Scientist: A phenylalanine on one of the target's helices stands out at this site, with binder side chains gathered around its ring. The target is the Peptidase M15A C-terminal domain-containing protein from Flavobacteriaceae, possibly just one domain of it.

Its sequence is: MERIKVNSNFYLDEFVDPYTYFNNNDNGLSLVDERLFQVAQLLRFHYMSPVYINNWWKLYLKYKDTRSIPHIIQIIERENEKDNVNIWSGIRTSRCNIGSKLSAHKIQADGKGMAIDPKGNELIFFLIVKNNAEVFYHLGVRRLEDISITPGWLHIDLLERNTKPNSIRVVDRTKSTKTLYF

The starting minibinder, of 69 residues, is: MAFRPSNFSEEERTFAQPYITYAARLARSGDLERLRRLQRSFLKSASEIGDFSREFIEEIVEFFERLLQ

Here is the predicted structure of the unmutated complex.
């Protein structure tokens, strides 16, 4: 199966889990808020190095010529359980058993997941968003998690929970620790 | 005023897209202070990234200047 490119540096498989990808006619494209593609791409431009979200495609390539798609999905899900591959750093379906039930990663009322957890240098990611907050806000960014609780990634989401105009909230667990005003 | 992307690389068009759409929105709302700030932000970011042609940068800046008029 050929990868589906969503922009200059990202493919759809980076935003969805393998079950969703192989078991939906559109590979899960309709389950991802497309603003997330733009957010990831803008972050990647400023970061100037690879930005990871999900990374299971390599595992699919390893087995695609020797195993069935259902078997490959099981292999990838087992590797995820061992923390050897990311499948839930984009949108999360009911098959996901990690994180909050109210997570922005989960499919929202409008049928779309609204968060990504780009993996890399979380301080640099945060500074990129902080220093370019207006453009990220225009793209839909509303909340970040405080990087003190996410070593190795920055949680970014589009959820409008207690959002004020021209601001991005930084959240630690259940409370805001700061707000980026602009 | 229309943006003309025909002579730009895919990366240049992709990078410019959010700036162009936000600039148009700010111009329509009359928020000229934020529009000037966005122009400065574009220049700073494009300079720091460093992979974009001078012609591209100049054309986007000219787009901003036309909106600020």
């Amino acid at each position: 199966m050929e990868r589906i490119k969503v922009n200059s540096n990202f493919y759809l498989d980076e935003f969805v889990d393998p079950y969703t990808y192989f078991n939906n006619n559109d590979n899960g494209l309709s389950l991802v808020d497309e603003r997330l593609f733009q957010v990831a791409q803008l972050l990647r431009f400023h970061y100037m190095s690879p930005v990871y979200i999900n990374n299971w495609w390599k595992l699919y390539l390893k087995y695609k010529d020797t195993r069935s798609i259902p078997h490959i999905i099981q292999i990838i899900e087992r590797e995820n359980e061992k923390d050897n591959v990311n499948i839930w750093s984009g949108i999360r379906t009911s098959r996901c058993n990690i994180g909050s039930k109210l997570s922005a990663h989960k499919i929202q009322a409008d049928g779309k997941g609204m968060a990504i957890d780009p993996k890399g240098n979380e301080l640099i990611f945060f500074l990129i968003v902080k220093n370019n907050a207006e453009v990220f806000y225009h793209l839909g960014v509303r909340r970040l998690e405080d990087i003190s609780i996410t070593p190795g990634w920055l949680h970014i989401d589009l959820l409008e929970r207690n959002t004020k105009p021209n601001s991005i909230r930084v959240v630690d667990r259940t409370k805001s620790t700061k707000t980026l005003y602009f | 005023m229309a943006f003309r992307p025909s002579n730009f690389s895919e990366e240049e068009r992709t990078f410019a897209q959010p700036y162009i759409t936000y600039a148009a929105r700010l111009a329509r709302s009359g928020d000229l202070e934020r529009l000037r700030r966005l122009q400065r932000s574009f220049l700073k970011s494009a300079s720091e990234i460093g992979d974009f042609s001078r012609e591209f940068i100049e054309e986007i800046v000219e787009f901003f200047e036309r909106l600020l008029q």

How do they meet?

Colleague: Every structure and outcome here is computed, and none is measured in an assay. That ring is the target's Phe45, in a largely hydrophobic patch with Leu42, His46 and Met48. The binder's first and second helices both reach it, and also contact another target helix carrying Glu134, Val135, His138 and Leu139. Target Ser8 lies in a loop beside the binder's first helix.

Scientist: What does D51I do, in a loop of the binder?

Colleague: The variant ranks higher than the start and becomes the current lead. Asp51 has no lasting contact with the target, while isoleucine just grazes target Phe45. Binder Ser45 also loses its hydrogen bond and packing with target His46. The contacts hardly explain the gain, though removing a charge near a hydrophobic patch may help.

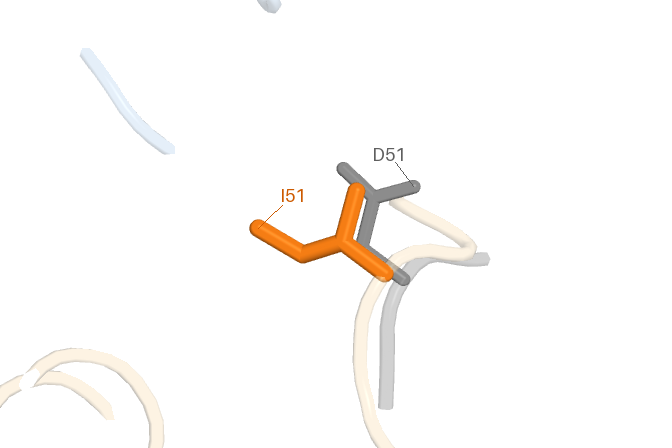
D51I is shown with the old side chain gray and the new one orange; target residues, blue in these close-ups, are too distant to be drawn here. Dashes in these pictures mark polar contacts in a single prediction; the text follows the consensus of the predictions, so the two can differ.

Scientist: And F15L, in the first helix?

Colleague: It is predicted to bind far worse. Phe15 rests against target Leu42 and Phe45, and with leucine there the calculation finds no reliable placement for the binder. Leucine is still hydrophobic, so I infer that the ring's size or flat shape matters.

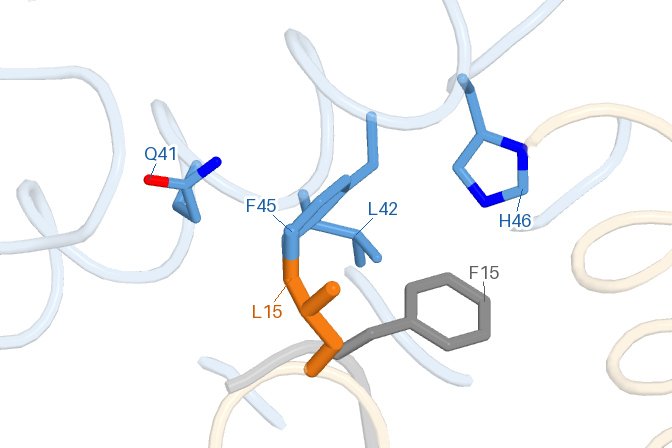
F15L is shown with target Gln41, Leu42, Phe45 and His46.

Scientist: Back in the loop, how does I51R fare?

Colleague: It ranks lower, so Ile51 stays. The light touch on target Phe45 gives way to a positive charge near target Arg44, which probably repels it. Binder Thr14 also stops packing against target Gln41.

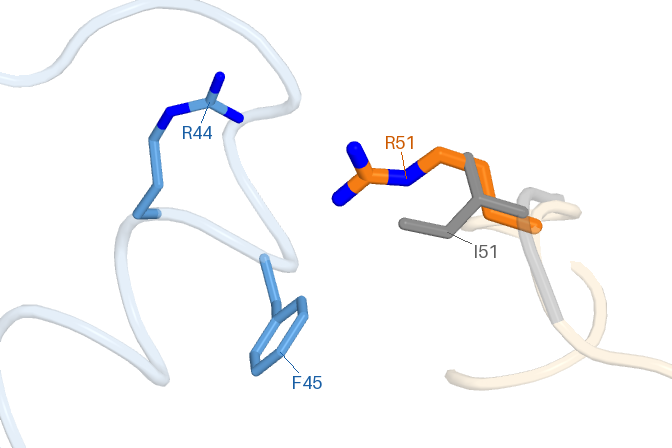
I51R is shown with target Arg44 and Phe45.

Scientist: What about R25K, in the first helix?

Colleague: The ranking is essentially unchanged, and Arg25 is kept. Arginine and lysine both merely brush target His138, so exchanging one long positive side chain for another alters little at the interface.

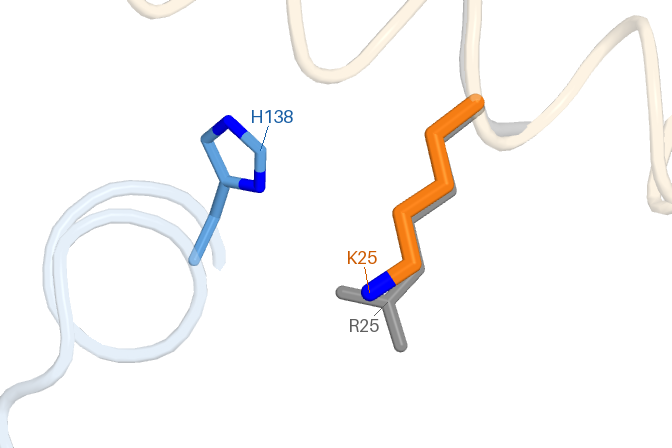
R25K is shown with target His138.

Scientist: Suppose the replacement is F15M?

Colleague: The calculation strongly disfavors it. Methionine keeps phenylalanine's contacts with target Leu42 and Phe45 and adds His46, while binder Ser45 regains its hydrogen bond to His46. Those contacts don't account for the drop. As with leucine, a nonaromatic side chain may be a poor substitute for a rigid ring.

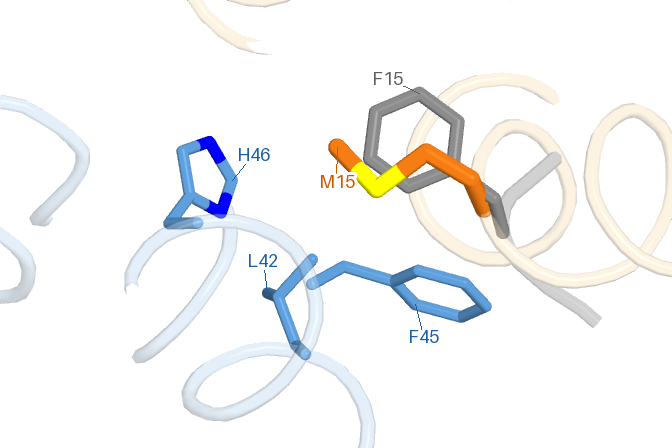
F15M is shown with target Leu42, Phe45 and His46.

Scientist: What happens with Y22N, further along that helix?

Colleague: This variant is expected to be a much weaker binder. Tyr22 lies against target Glu134 and His138, and makes a backbone hydrogen bond with the latter. With asparagine, no dependable complex emerges. A short amide presumably cannot cover the surface that the tyrosine ring does.

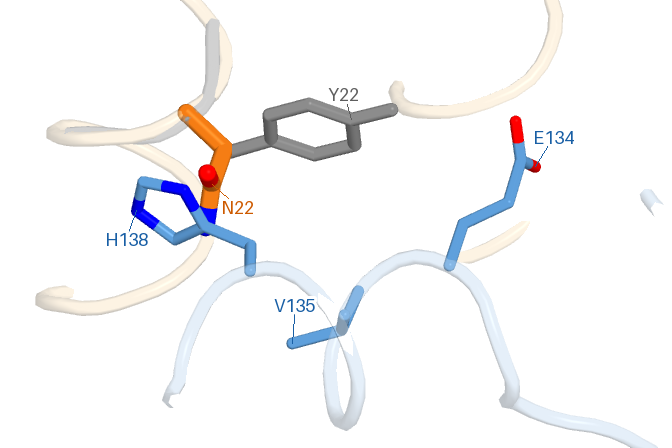
Y22N, laid onto the earlier design's pose, is shown with target Glu134, Val135 and His138.

Scientist: And I20V, in the same helix?

Colleague: The predicted binding stays about level, and Ile20 remains. Neither residue holds a contact with the target, so trimming one carbon here leaves the interface much as it is.

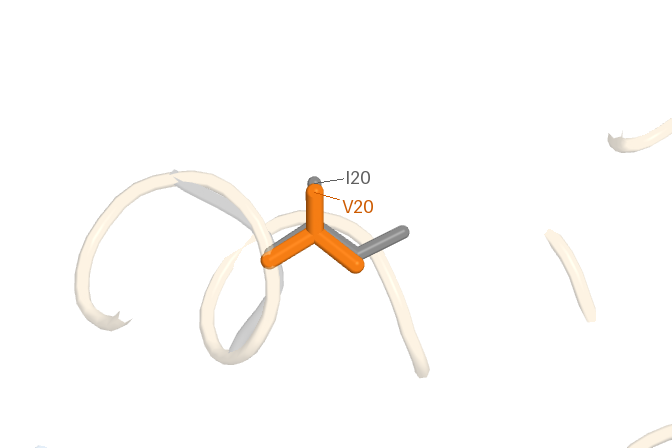
I20V is shown, with no target residue near enough to draw.

Scientist: How about its neighbor, with T21S?

Colleague: The modelled interaction gets stronger, and this variant, carrying Ile51 and Ser21, is now the current lead. Threonine hydrogen-bonds to target His138; serine keeps that bond and also nestles against the histidine. Shedding the methyl group may let the hydroxyl-bearing side chain settle closer to the ring.

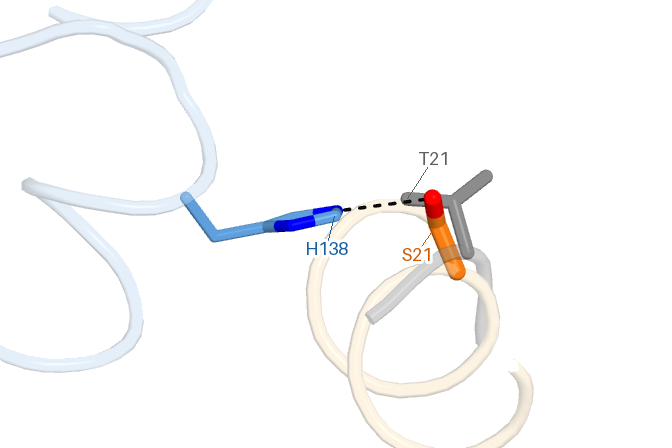
T21S is shown with target His138.

Scientist: Over in the second helix, what does R34V do?

Colleague: It ranks far lower. Arg34 forms a salt bridge with target Glu134 and a hydrogen bond to the backbone of Phe182, the last residue of the target chain. Valine, short and nonpolar, can make neither and has no stable contact. Binder Ser21 loses its packing on target His138 too. Arginine's reach and charge both appear useful here.

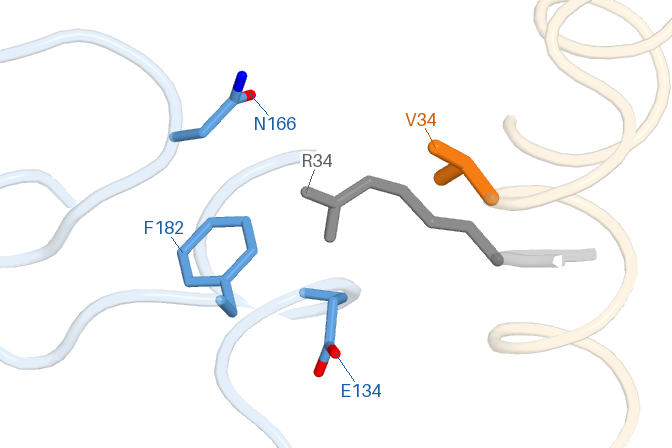
R34V is shown with target Glu134, Asn166 and Phe182.

Scientist: What comes of Y22H?

Colleague: It is predicted to bind worse. In the current lead, Tyr22 hydrogen-bonds to target Glu134 as well as making the contacts I described. Histidine preserves them all and adds a hydrogen bond to target His138, so the loss isn't evident from the contacts. Together with the asparagine result, it suggests that the larger ring matters more than extra polar bonding.

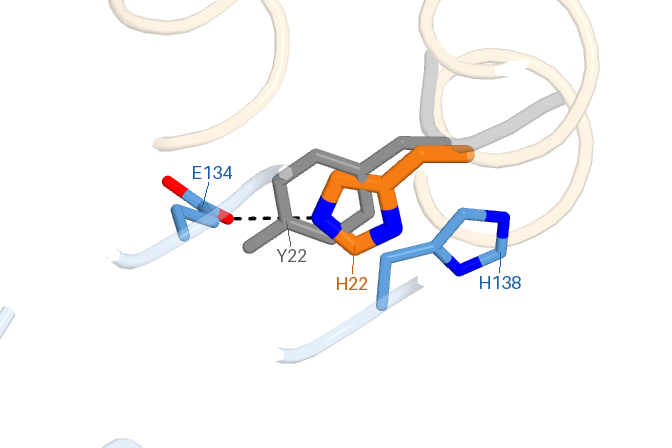
Y22H is shown with target Glu134 and His138.

Scientist: And P18L, within the first helix?

Colleague: The calculation disfavors it. Pro18 sits against target Val135 and Leu139; leucine keeps Leu139 and trades Val135 for Gln38, Leu42 and Phae45's side of the patch. Binder Glu10 gains contacts with target Lys5 and Ser8, and Arg25 a hydrogen bond to His138. But binder Phe15 leaves target Leu42, while at His138 the packing of Ser21 and the backbone bond of Tyr22 disappear. The bulkier residue seems to shift the helix, at a cost to its neighbors.

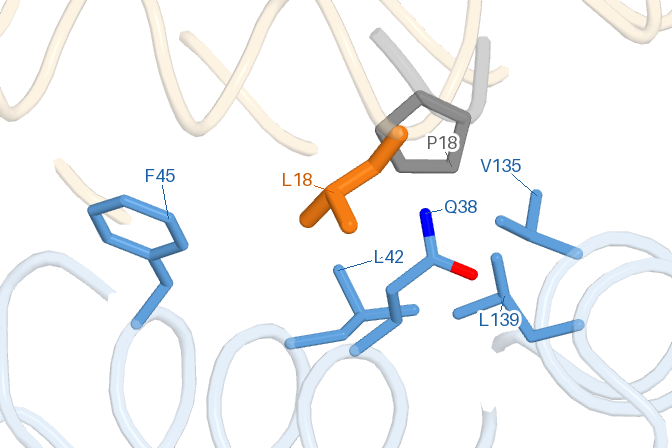
P18L is shown with target Gln38, Leu42, Phe45, Val135 and Leu139.

Scientist: What is the outcome of R37D, in the second helix?

Colleague: Predicted binding is far weaker. Arg37 makes a salt bridge with target Glu134, and the aspartate variant yields no trustworthy binding arrangement. Reversing the charge probably turns an attraction into a repulsion.

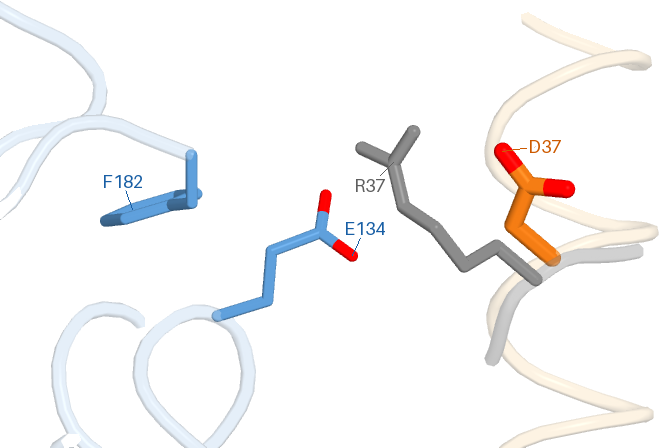
R37D is shown with target Glu134 and Phe182.

Scientist: What about E10F, early in the first helix?

Colleague: It ranks about level with the current lead, so Glu10 stays. Glutamate only skims target Ser8, whereas phenylalanine lies against both Asn7 and Ser8. However, binder Thr14 loses its hydrogen bond to Ser8, and the gain and loss may cancel.

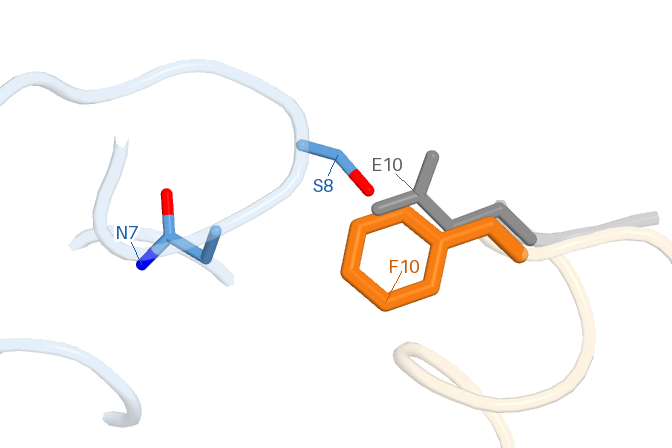
E10F is shown with target Asn7 and Ser8.

Scientist: How does S21Q compare?

Colleague: The modelled interaction gets weaker. Glutamine, like serine, hydrogen-bonds to target His138 and presses against it, but binder Tyr22 loses its backbone bond to that histidine. Since serine also outranks threonine, I infer that this spot suits a very small polar residue.

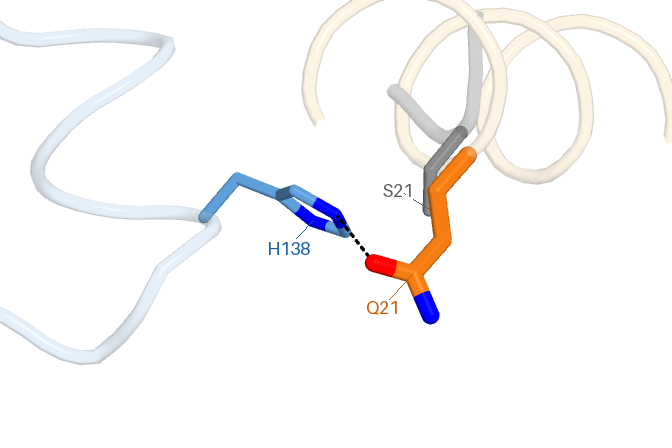
S21Q is shown with target His138.

Scientist: And R37V?

Colleague: It is expected to be a weaker binder. The salt bridge to target Glu134 disappears, and valine finds no lasting contact in its place. The penalty is smaller than with aspartate, which fits the idea that losing the positive charge hurts and adding a negative one hurts more.

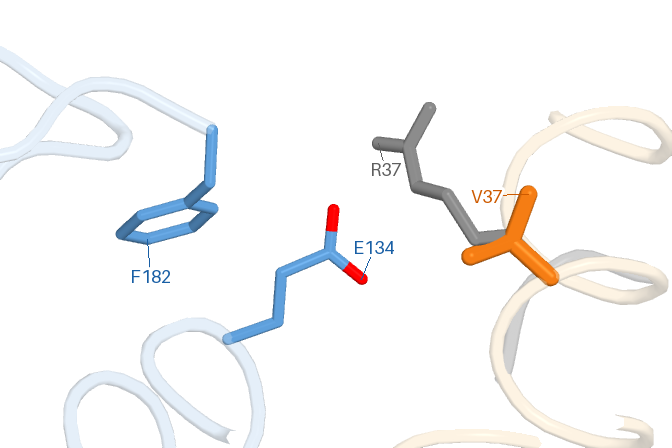
R37V is shown with target Glu134 and Phe182.

Scientist: What does I49A do, toward the end of the second helix?

Colleague: That variant ranks far below the current lead. Ile49 fits against target Phe45, His46 and Met48, and with alanine the binder cannot be placed with confidence. A lone methyl group probably leaves too much of this patch uncovered.

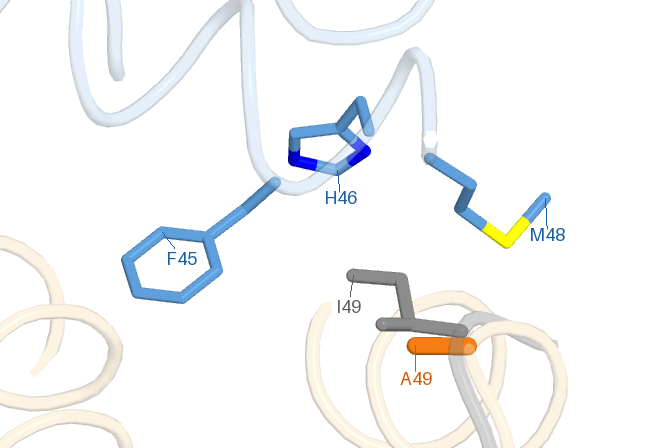
I49A, laid onto the earlier design's pose, is shown with target Phe45, His46 and Met48.

Scientist: How does T14D fare, in the first helix?

Colleague: It is favored by the calculation and joins Ile51 and Ser21 in the current lead. Thr14 hydrogen-bonds to target Ser8 and touches Gln41 and Phe45. Aspartate gives up Gln41, keeps Phe45, and bonds to both the side chain and the backbone of Ser8. Binder Glu10 also gains a salt bridge with target Lys5, plus packing and a backbone hydrogen bond with Ser8. A carboxylate is a good hydrogen-bond acceptor, and may hold this end of the helix against the target's loop.

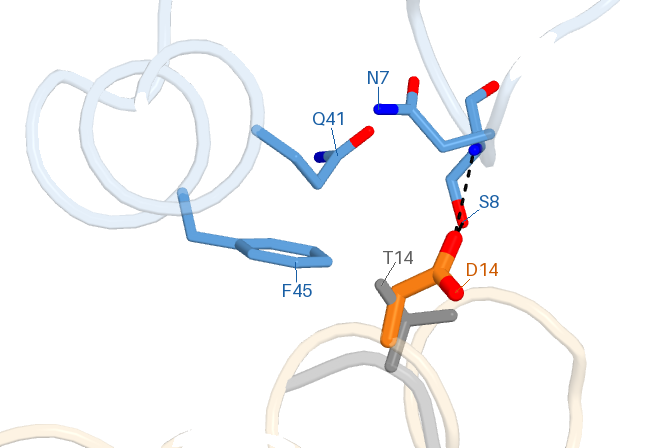
T14D is shown with target Asn7, Ser8, Gln41 and Phe45.

Scientist: And F15L on this background?

Colleague: It is predicted to bind worse, though the drop is smaller than before. This time leucine has a defined position against target Phe45, but it misses Leu42, which phenylalanine also reaches. That again suggests the ring fills this space better, and Phe15 stays.

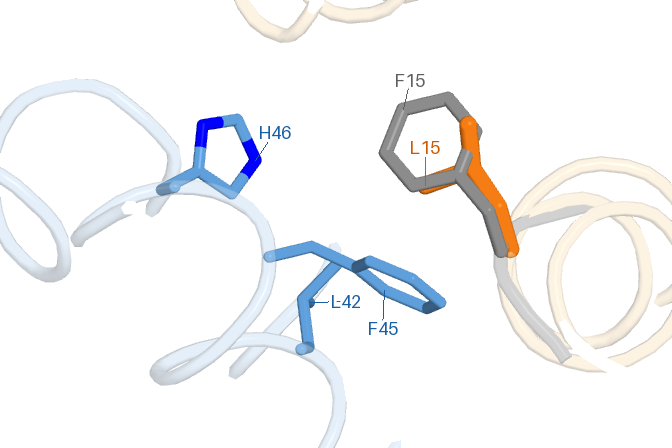
F15L is shown with target Leu42, Phe45 and His46.

Scientist: Which design comes out best overall?

Colleague: The one carrying T14D/T21S/D51I, which ranks far higher than the start and has a confidently predicted interface.

Its sequence is: MAFRPSNFSEEERDFAQPYISYAARLARSGDLERLRRLQRSFLKSASEIGIFSREFIEEIVEFFERLLQ

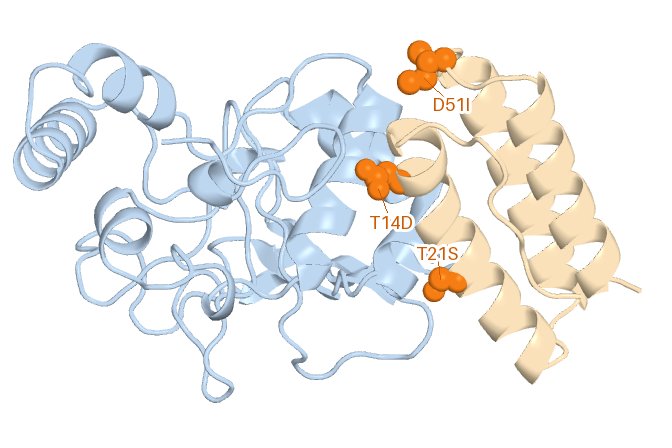
The whole final complex is shown with the target pale blue, the binder pale orange, and the side chains that differ from the start as orange spheres.

Scientist: So what does this target want from a binder?

Colleague: The predictions favor covering the patch around target Phe45 with an aromatic ring at binder position 15 and a bulky hydrophobic residue at 49, with Phe52 alongside. At 51 they prefer isoleucine to either charged residue tried. Around target Glu134 and His138, they favor arginines at binder positions 34 and 37, tyrosine's large ring at 22, and a small serine at 21. Compact proline suits position 18, next to target Leu139, and aspartate at 14 supplies an acceptor for the target's Ser8 loop. Binder positions 10, 20 and 25 tolerate the replacements tried.

The calculations argue against placing like charges near target Glu134 or Arg44, shrinking binder residues 15, 22 or 49, and adding bulk at 18 or 21. Extra contacts alone are a poor guide, since several variants gain them and still rank lower.